Engineer: How does a binder grip a site where exposed hydrophobic side chains lie right beside a row of carboxylates? That is the problem on the head decoration protein from Caulobacteraceae.

The target sequence is: MSIITGEAEAAYEDFAEDFEDGVLTVPGEATSDGQGGWVPGAPVTHDCKALVTDYSDYRRISLGIPATDRQVLVLGGSLPAGVIPAKGHKITAPDPSNGGAMRTFDVIAKTGDPASALYKLQAS

The starting minibinder, 71 residues long, is: QLLSAEEILRKYKDPKEMVRYIRKHFPVPGNQKLANRRERYLRELEETDDPEEAVSLVVKLVVLYDTVMGN

Predicted structure:
Amino acid sequence: MSIITGEAEAAYEDFAEDFEDGVLTVPGEATSDGQGGWVPGAPVTHDCKALVTDYSDYRRISLGIPATDRQVLVLGGSLPAGVIPAKGHKITAPDPSNGGAMRTFDVIAKTGDPASALYKLQAS
Amino acid sequence: QLLSAEEILRKYKDPKEMVRYIRKHFPVPGNQKLANRRERYLRELEETDDPEEAVSLVVKLVVLYDTVMGN
Repeated sequence: MSIITGEAEAAYEDFAEDFEDGVLTVPGEATSDGQGGWVPGAPVTHDCKALVTDYSDYRRISLGIPATDRQVLVLGGSLPAGVIPAKGHKITAPDPSNGGAMRTFDVIAKTGDPASALYKLQAS
Repeated sequence: QLLSAEEILRKYKDPKEMVRYIRKHFPVPGNQKLANRRERYLRELEETDDPEEAVSLVVKLVVLYDTVMGN
């Protein structure tokens, strides 16, 4: 094991100090309405640790990210086991561009490696 | 192309040169908490005379960038 690998793990632990209280909202599963249609179930909320940040102009251009979208980071360890953010979920967190007011975003996409215990959400 | 933490540590012997490289090539993140953390690490790196501390700070700076701003 290289000394650099161990230092990288310590760096991620430092980042956790900057994360703030947030809420992941998962839509309920669709259920039959008994008439051939479907209705969504009640949404479920999960407390988490999240950090609203931004994309560089380079990343917006190279990845096709709209100007209105933000990057929201979520610590995977702050979510219950088996709860994974996904498109269609909502993430609520303090928005530093608005004085830290809580803002609810729609999750558009998820990137990042679940094994690194950090989710990177494209959020609108 | 940006140097990895290992490449920075190998190329530069003086922490002040490491700081100059990182300030020039690793952009400041948009979130103010992360920007403050970056600046704190850079100031500590510039002032350290402990090689192990220098390694730790360079890794933290590169990981901060890769996690938040990098591809």

Analyst: All structures and binding outcomes here are computed, not measured. At the start, binder helix 3 sets Lys33, Arg37 and Tyr41 against an acidic stretch made of target Asp14, Glu17, Asp18 and Glu20. Binder helix 4 lays Val59, Val63 and Leu64 along the target from Ile4 to Phe15, and the binder's backbone around the end of that helix hydrogen bonds to target Arg59, Gln71 and Lys120.

Engineer: Does His25Asn + Gln32Pro + Glu52Asp make the binder stick better?

Analyst: Yes, predicted binding improves, and all three mutations are kept. Binder Gln32, in helix 3, has no lasting contact, whereas proline there rests on target Pro96. Binder Met69 also gains packing on target Ser56, while positions 25 and 52 stay uninvolved. The nonpolar contact between proline rings may help, but its share cannot be separated.

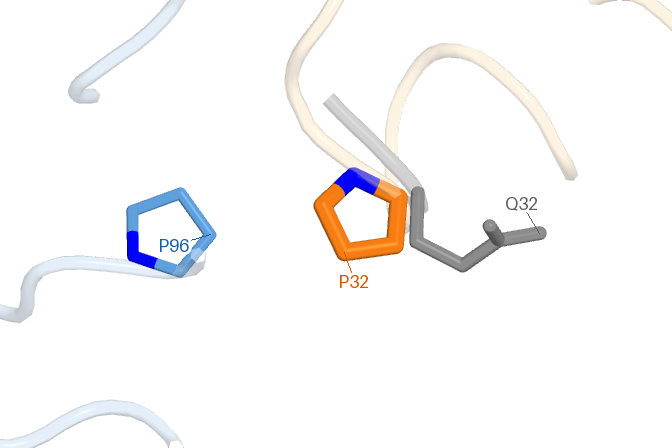
Gln32Pro beside target Pro96, with the old side chain gray, the new one orange and the target blue. Each close-up shows one of several predicted models, with close polar atoms joined by dashes; the text counts only contacts that most of the models share.

Engineer: Does Pro27Leu + Met69Phe strengthen, weaken or preserve binding?

Analyst: It strengthens binding, by this estimate, and both mutations carry forward. In a binder loop, Leu27 reaches target Ser56, which the proline does not. In helix 4, Phe69 keeps methionine's contact with target Ser56 and adds Tyr55, though a backbone hydrogen bond to target Arg59 goes. Fuller coverage of this target loop plausibly explains the gain.

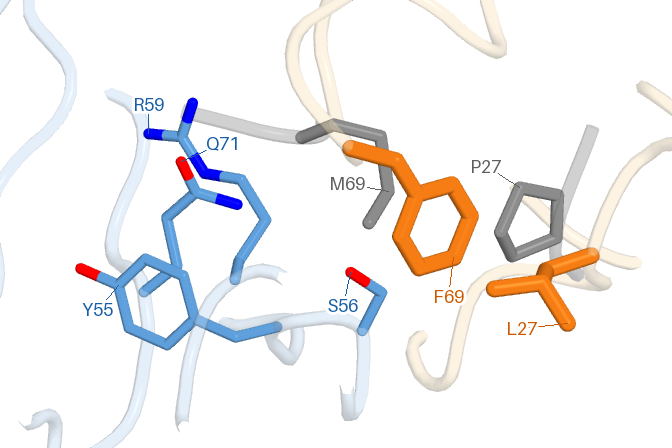
Met69Phe and Pro27Leu with target Tyr55, Ser56, Arg59 and Gln71.

Engineer: Does Leu64Phe + Gly70Asn improve complementarity at the interface?

Analyst: No, modelled binding worsens, so the pair is dropped. Binder Leu64 by now makes no consistent contact, while Phe64 lies against target Asp14 and Phe15. Binder position 70 exchanges a faint touch on target Arg59 for a backbone hydrogen bond to Lys120. Binder Asn31 loses target Leu51, but the contacts do not clearly explain the decline.

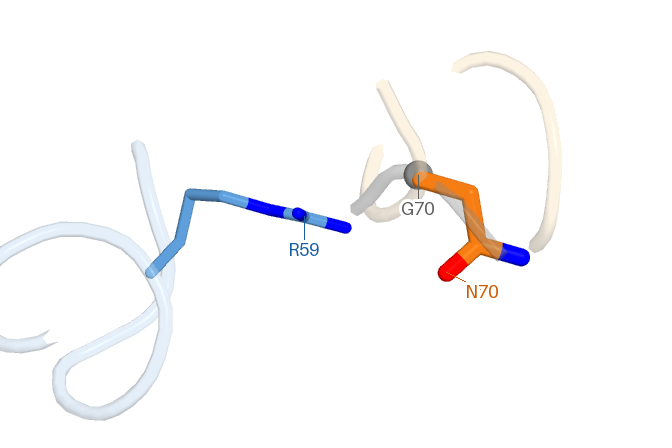
Gly70Asn with target Arg59.

Engineer: Is Pro29Gly + Lys33Ile + Phe69Gln an improvement or a regression over the best design so far?

Analyst: Neither; it is predicted to perform on par and is not adopted. Binder Ile33 still meets target Asp18 and Glu20 but cannot form lysine's salt bridge, and Gln69 gives up the ring's packing. In return, binder Gly29, Gly30 and Val68 gain backbone hydrogen bonds to target Thr53, Arg70 and Arg59, respectively. Gains and losses may cancel.

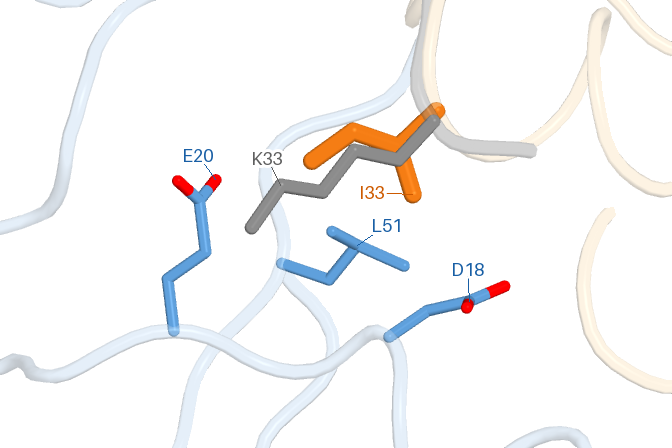
Lys33Ile with target Asp18, Glu20 and Leu51.

Engineer: Is the binder improved by Val68Ile + Phe69Val?

Analyst: It appears not; predicted binding is far worse. Binder position 68 keeps its backbone hydrogen bond to target Gln71, but Val69 only grazes target Arg59, where phenylalanine covers Tyr55 and Ser56. That packing is lost with no new bonds to offset it, which may explain the fall.

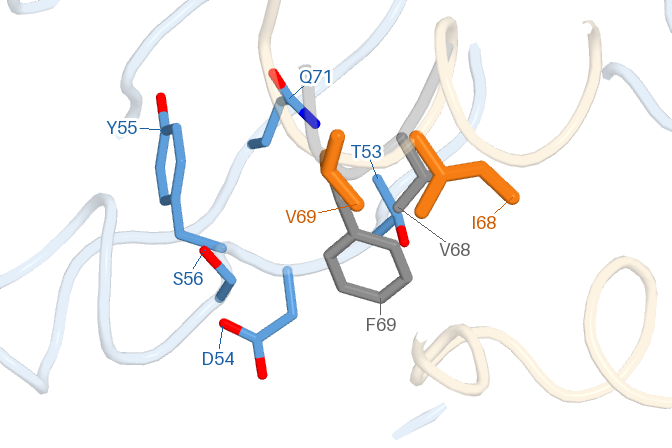
Val68Ile and Phe69Val with target Thr53, Asp54, Tyr55, Ser56 and Gln71.

Engineer: Would Leu34Lys + Tyr41Arg give a better hold on the target?

Analyst: No, computed binding is much worse. In helix 3, binder Leu34 sits against target Asp18 and Leu51, and Tyr41 hydrogen bonds to target Asp14. The variant cannot be placed reliably, so its contacts are unknown. Extra positive charge seems a poor substitute for these specific interactions, even beside acids.

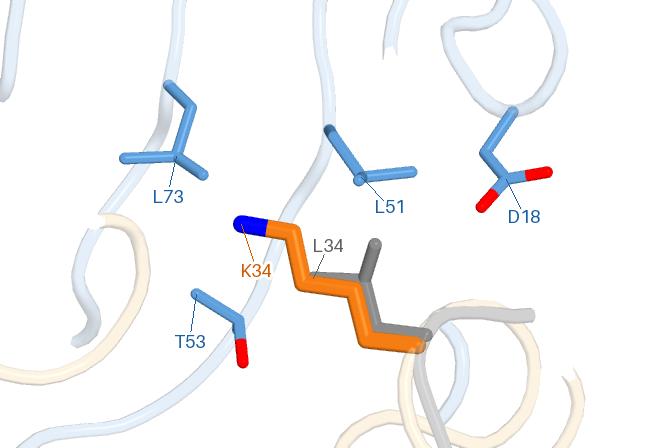
Leu34Lys laid onto the earlier design's pose, with target Asp18, Leu51, Thr53 and Leu73.

Engineer: What is your best estimate for Arg37Pro + Leu64Ile: stronger, weaker or preserved binding?

Analyst: Far weaker, by this estimate, with no dependable bound arrangement. Binder Arg37 forms salt bridges with target Glu17 and Asp18 and hydrogen bonds to the backbone of Asp14. Proline can do neither and may distort helix 3. It is the likelier culprit, since binder Leu64 has no stable contact to lose.

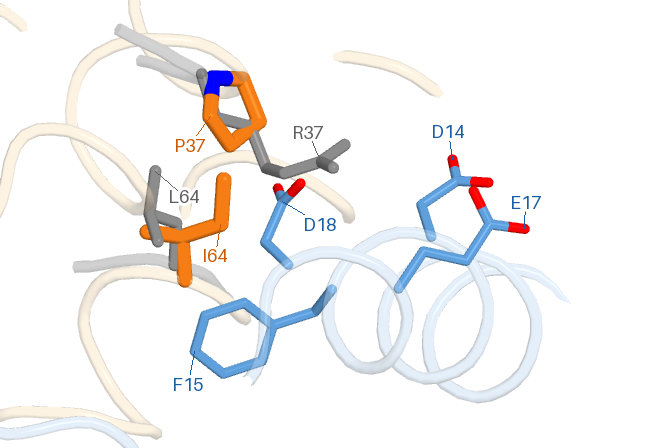
Arg37Pro and Leu64Ile with target Asp14, Phe15, Glu17 and Asp18.

Engineer: Do the surfaces match better with Leu27Met + Arg37Phe?

Analyst: No, predicted binding worsens sharply. Binder Met27 contacts target Ser56 as leucine does. Binder Phe37 leans on target Asp14 and Phe15, but arginine's salt bridges and hydrogen bond vanish, and binder Asn31 and Leu34 lose some packing. An uncharged ring probably cannot replace a cation among these acids.

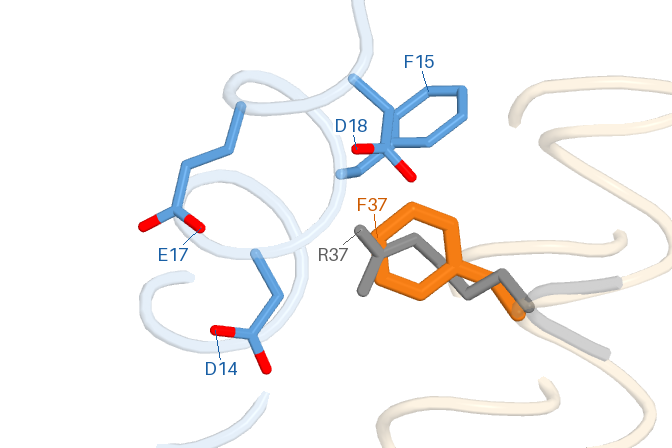
Arg37Phe with target Asp14, Phe15, Glu17 and Asp18.

Engineer: In terms of binding, is Val55Ile + Ser56Asp a step forward or back?

Analyst: Neither; it is modelled as about level and is not kept. Both helix 4 positions only brush target Glu7, before and after, and binder Ile55 adds a faint touch on target Ile4. They seem too peripheral for these mutations to matter.

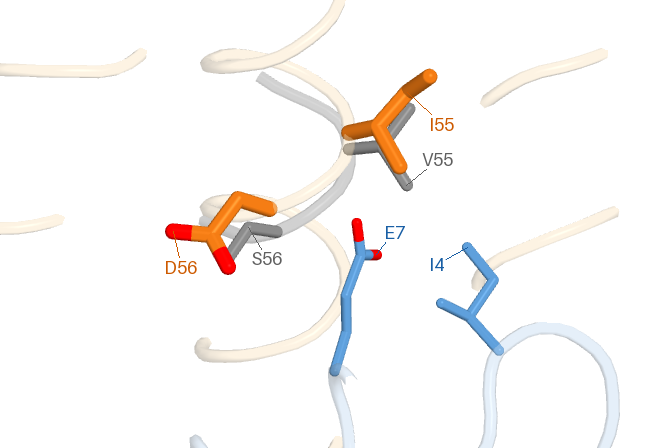
Val55Ile and Ser56Asp with target Ile4 and Glu7.

Engineer: Does the design benefit from Lys33Glu + Lys60Thr?

Analyst: It appears not; expected binding drops steeply, and no trustworthy pose emerges. Binder Lys33 pairs with target Glu20, while Lys60 pairs with target Asp14 and lies over Ala11. Removing both cations and adding an acid probably leaves the binder poorly matched to this negative surface.

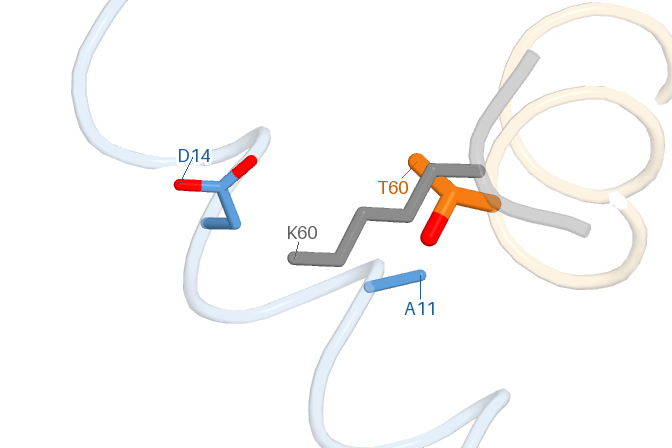
Lys60Thr with target Ala11 and Asp14.

Engineer: Does Val59Phe + Leu64Asp make the binder hold more tightly?

Analyst: Yes, predicted binding improves greatly, making this the best design so far. Binder Val59 contacts target Ile4, Glu7 and Ala8; Phe59 offers a broader face to the latter two. Binder Asp64 settles against target Phe15, which the leucine no longer engages. Binder Arg37 gains a salt bridge with target Asp14, and Lys33 a hydrogen bond to the backbone of target Asp18, though some packing at binder positions 31 to 33 is lost. Both the ring and the rearranged polar contacts may contribute; neither mutation is tested alone.

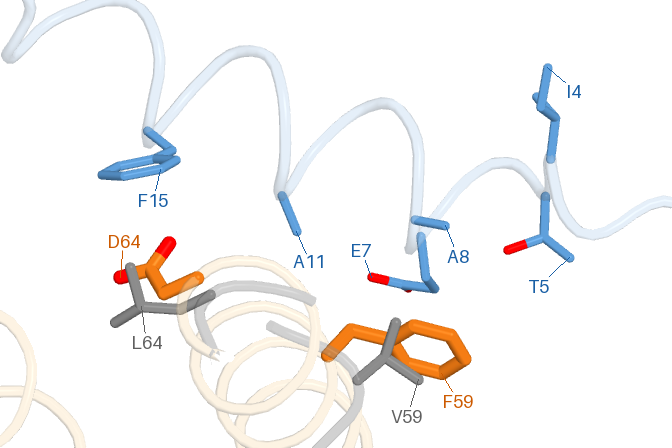
Val59Phe and Leu64Asp with target Ile4, Thr5, Glu7, Ala8, Ala11 and Phe15.

Engineer: Would you expect Asn31Ser + Asn71His to strengthen, weaken or preserve binding?

Analyst: It weakens binding greatly, by this estimate. Binder Asn31, in a loop, hydrogen bonds to the backbone of target Val52 and rests on Pro96; the shorter serine only skims them. At the binder's tip, His71 loses asparagine's slight contacts with target Arg59 and Lys120. The missing hydrogen bond is the more plausible cause.

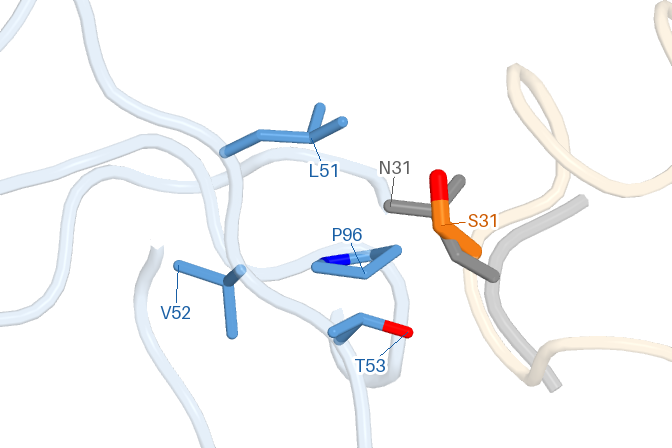
Asn31Ser with target Leu51, Val52, Thr53 and Pro96.

Engineer: Does Phe69Ile + Asn71Thr improve the fit?

Analyst: No, modelled binding is much poorer. Binder Ile69 loses the ring's packing on target Ser56, and gains a backbone hydrogen bond to target Arg59 as binder Gly70 loses its own. Position 71 stays marginal. Like valine earlier, a beta-branched residue may sit badly at this end of helix 4.

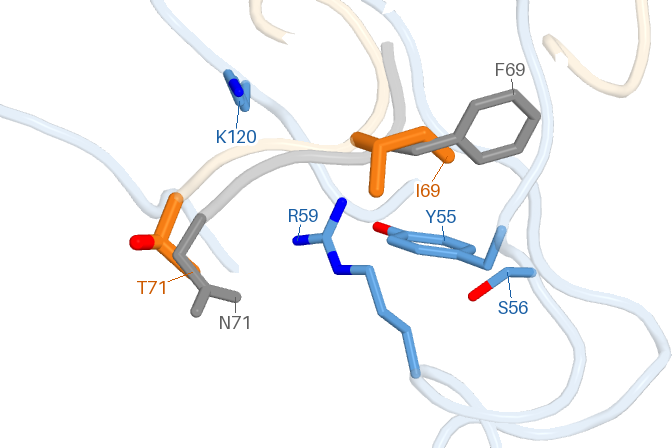
Phe69Ile and Asn71Thr with target Tyr55, Ser56, Arg59 and Lys120.

Engineer: Against the best design so far, is Thr67Ile + Gly70Val an improvement or a regression?

Analyst: A large predicted regression. Binder Thr67 touches target Phe15 and makes a backbone hydrogen bond to Lys120, while binder Gly70 bonds through its backbone to target Arg59 and Lys120. Neither replacement holds a contact, and binder Val68 leaves target Thr53. The bulkier residues may prevent the backbone shape those bonds need.

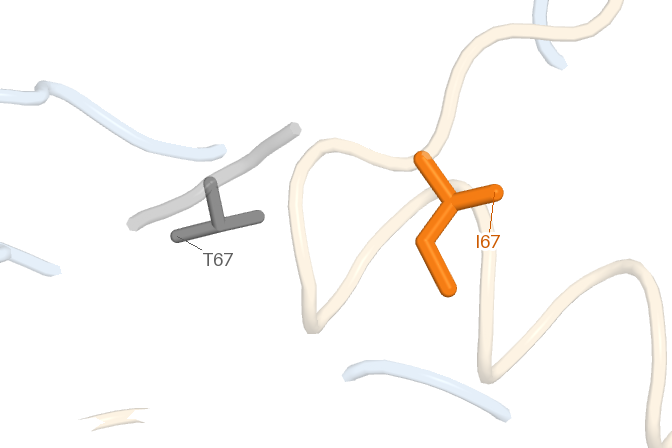
Thr67Ile, with the old binder laid onto the new pose and no target residue near enough to draw.

Engineer: Is the binder improved by Arg37Lys + Tyr41Trp?

Analyst: It appears not; computed binding is far worse. Binder Lys37 retains the salt bridges to target Asp14 and Asp18 but loses arginine's contact with Phe15. Binder Trp41 meets target Asp14 without tyrosine's hydrogen bond. Binder Asp64 also ends up near target Asp18, so repulsion may compound these losses.

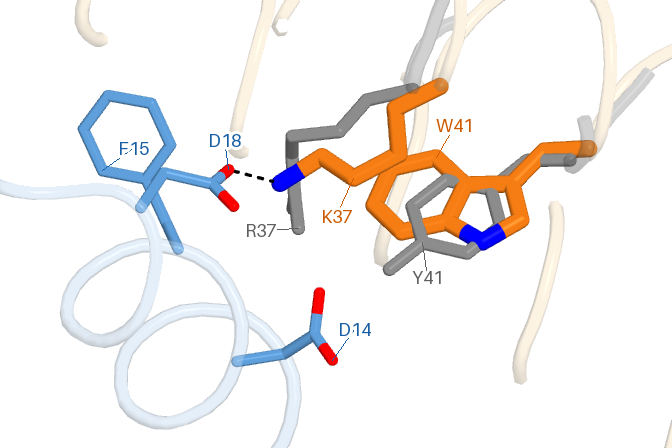
Arg37Lys and Tyr41Trp with target Asp14, Phe15 and Asp18.

Engineer: Does Lys33Glu + Arg37Lys help it stick to the target?

Analyst: No, it makes predicted binding much worse. Binder Glu33 puts a negative charge near target Glu20 in place of a salt bridge. Binder Lys37 again keeps its ion pairs but misses target Phe15, and binder Val63 loses target Ala8. Repulsion is a likely contributor, consistent with the earlier round containing Glu33.

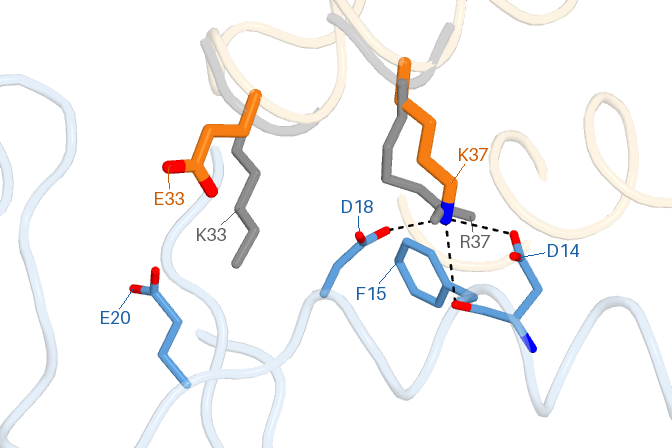
Arg37Lys and Lys33Glu with target Asp14, Phe15, Asp18 and Glu20.

Engineer: Is binding strengthened, weakened or preserved by Arg37Lys + Val63Gln + Phe69Asn?

Analyst: Severely weakened, by this estimate. Binder Gln63 keeps valine's contacts with target Ala11 and Tyr12 but loses Ala8, and binder Asn69 comes away from target Ser56. Binder Lys37 holds its salt bridges and bonds to the backbone of target Asp14, yet again lacks Phe15. Binder Gly70 also loses its bond to target Arg59. These losses probably add up.

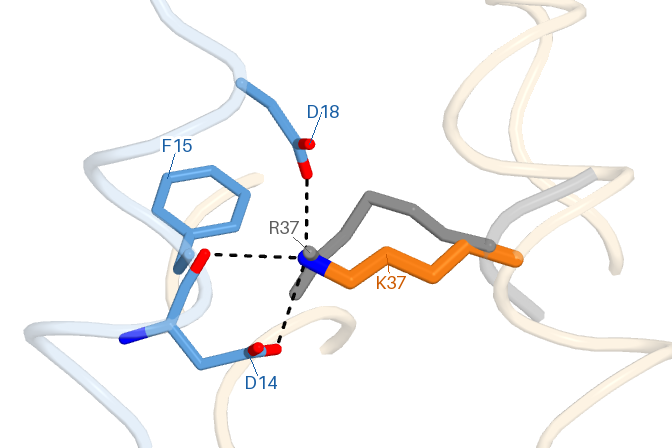
Arg37Lys with target Asp14, Phe15 and Asp18.

Engineer: Which design is best overall?

Analyst: The one carrying His25Asn + Pro27Leu + Gln32Pro + Glu52Asp + Val59Phe + Leu64Asp + Met69Phe. It is predicted to bind far better than the start, and its interface is modelled with confidence.

Its sequence is: QLLSAEEILRKYKDPKEMVRYIRKNFLVPGNPKLANRRERYLRELEETDDPDEAVSLVFKLVVDYDTVFGN

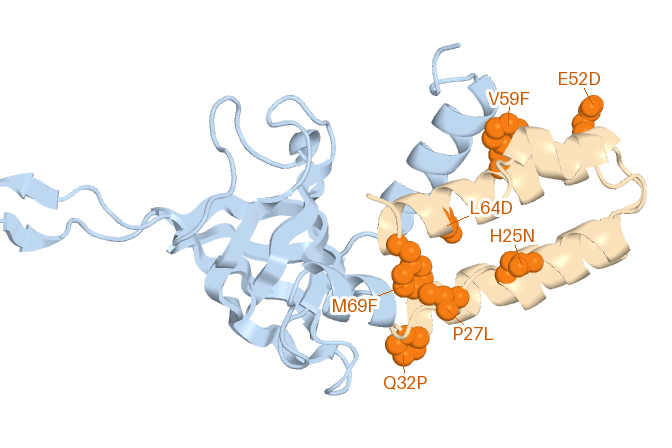
The whole final complex, with the target pale blue, the binder pale orange and side chains that differ from the start as orange spheres.

Engineer: What does this target want from a binder?

Analyst: The predictions favor cations and hydrogen bond donors facing the acids: binder Lys33 at target Glu20, Arg37 across target Asp14, Phe15 and Asp18, and binder Tyr41 and Lys60 beside target Asp14. They favor nonpolar packing alongside, with binder Leu34 on target Phe15 and Leu51, Phe59 and Val63 along the target helix from Glu7 to Tyr12, and Phe69 on target Ser56. Binder position 64 accepts aspartate, at least together with Phe59. Backbone hydrogen bonds complete the interface: binder Asn31 reaches target Val52, while binder Thr67, Val68 and Gly70 together hold target Arg59, Gln71 and Lys120.

Because the mutations come in groups, blame on any one is an inference. Still, the predictions disfavor binders that replace Arg37, even with lysine, put an acid at 33 or a lysine at 34, shorten Asn31, place valine or isoleucine at 69, or add bulk at 67 and 70.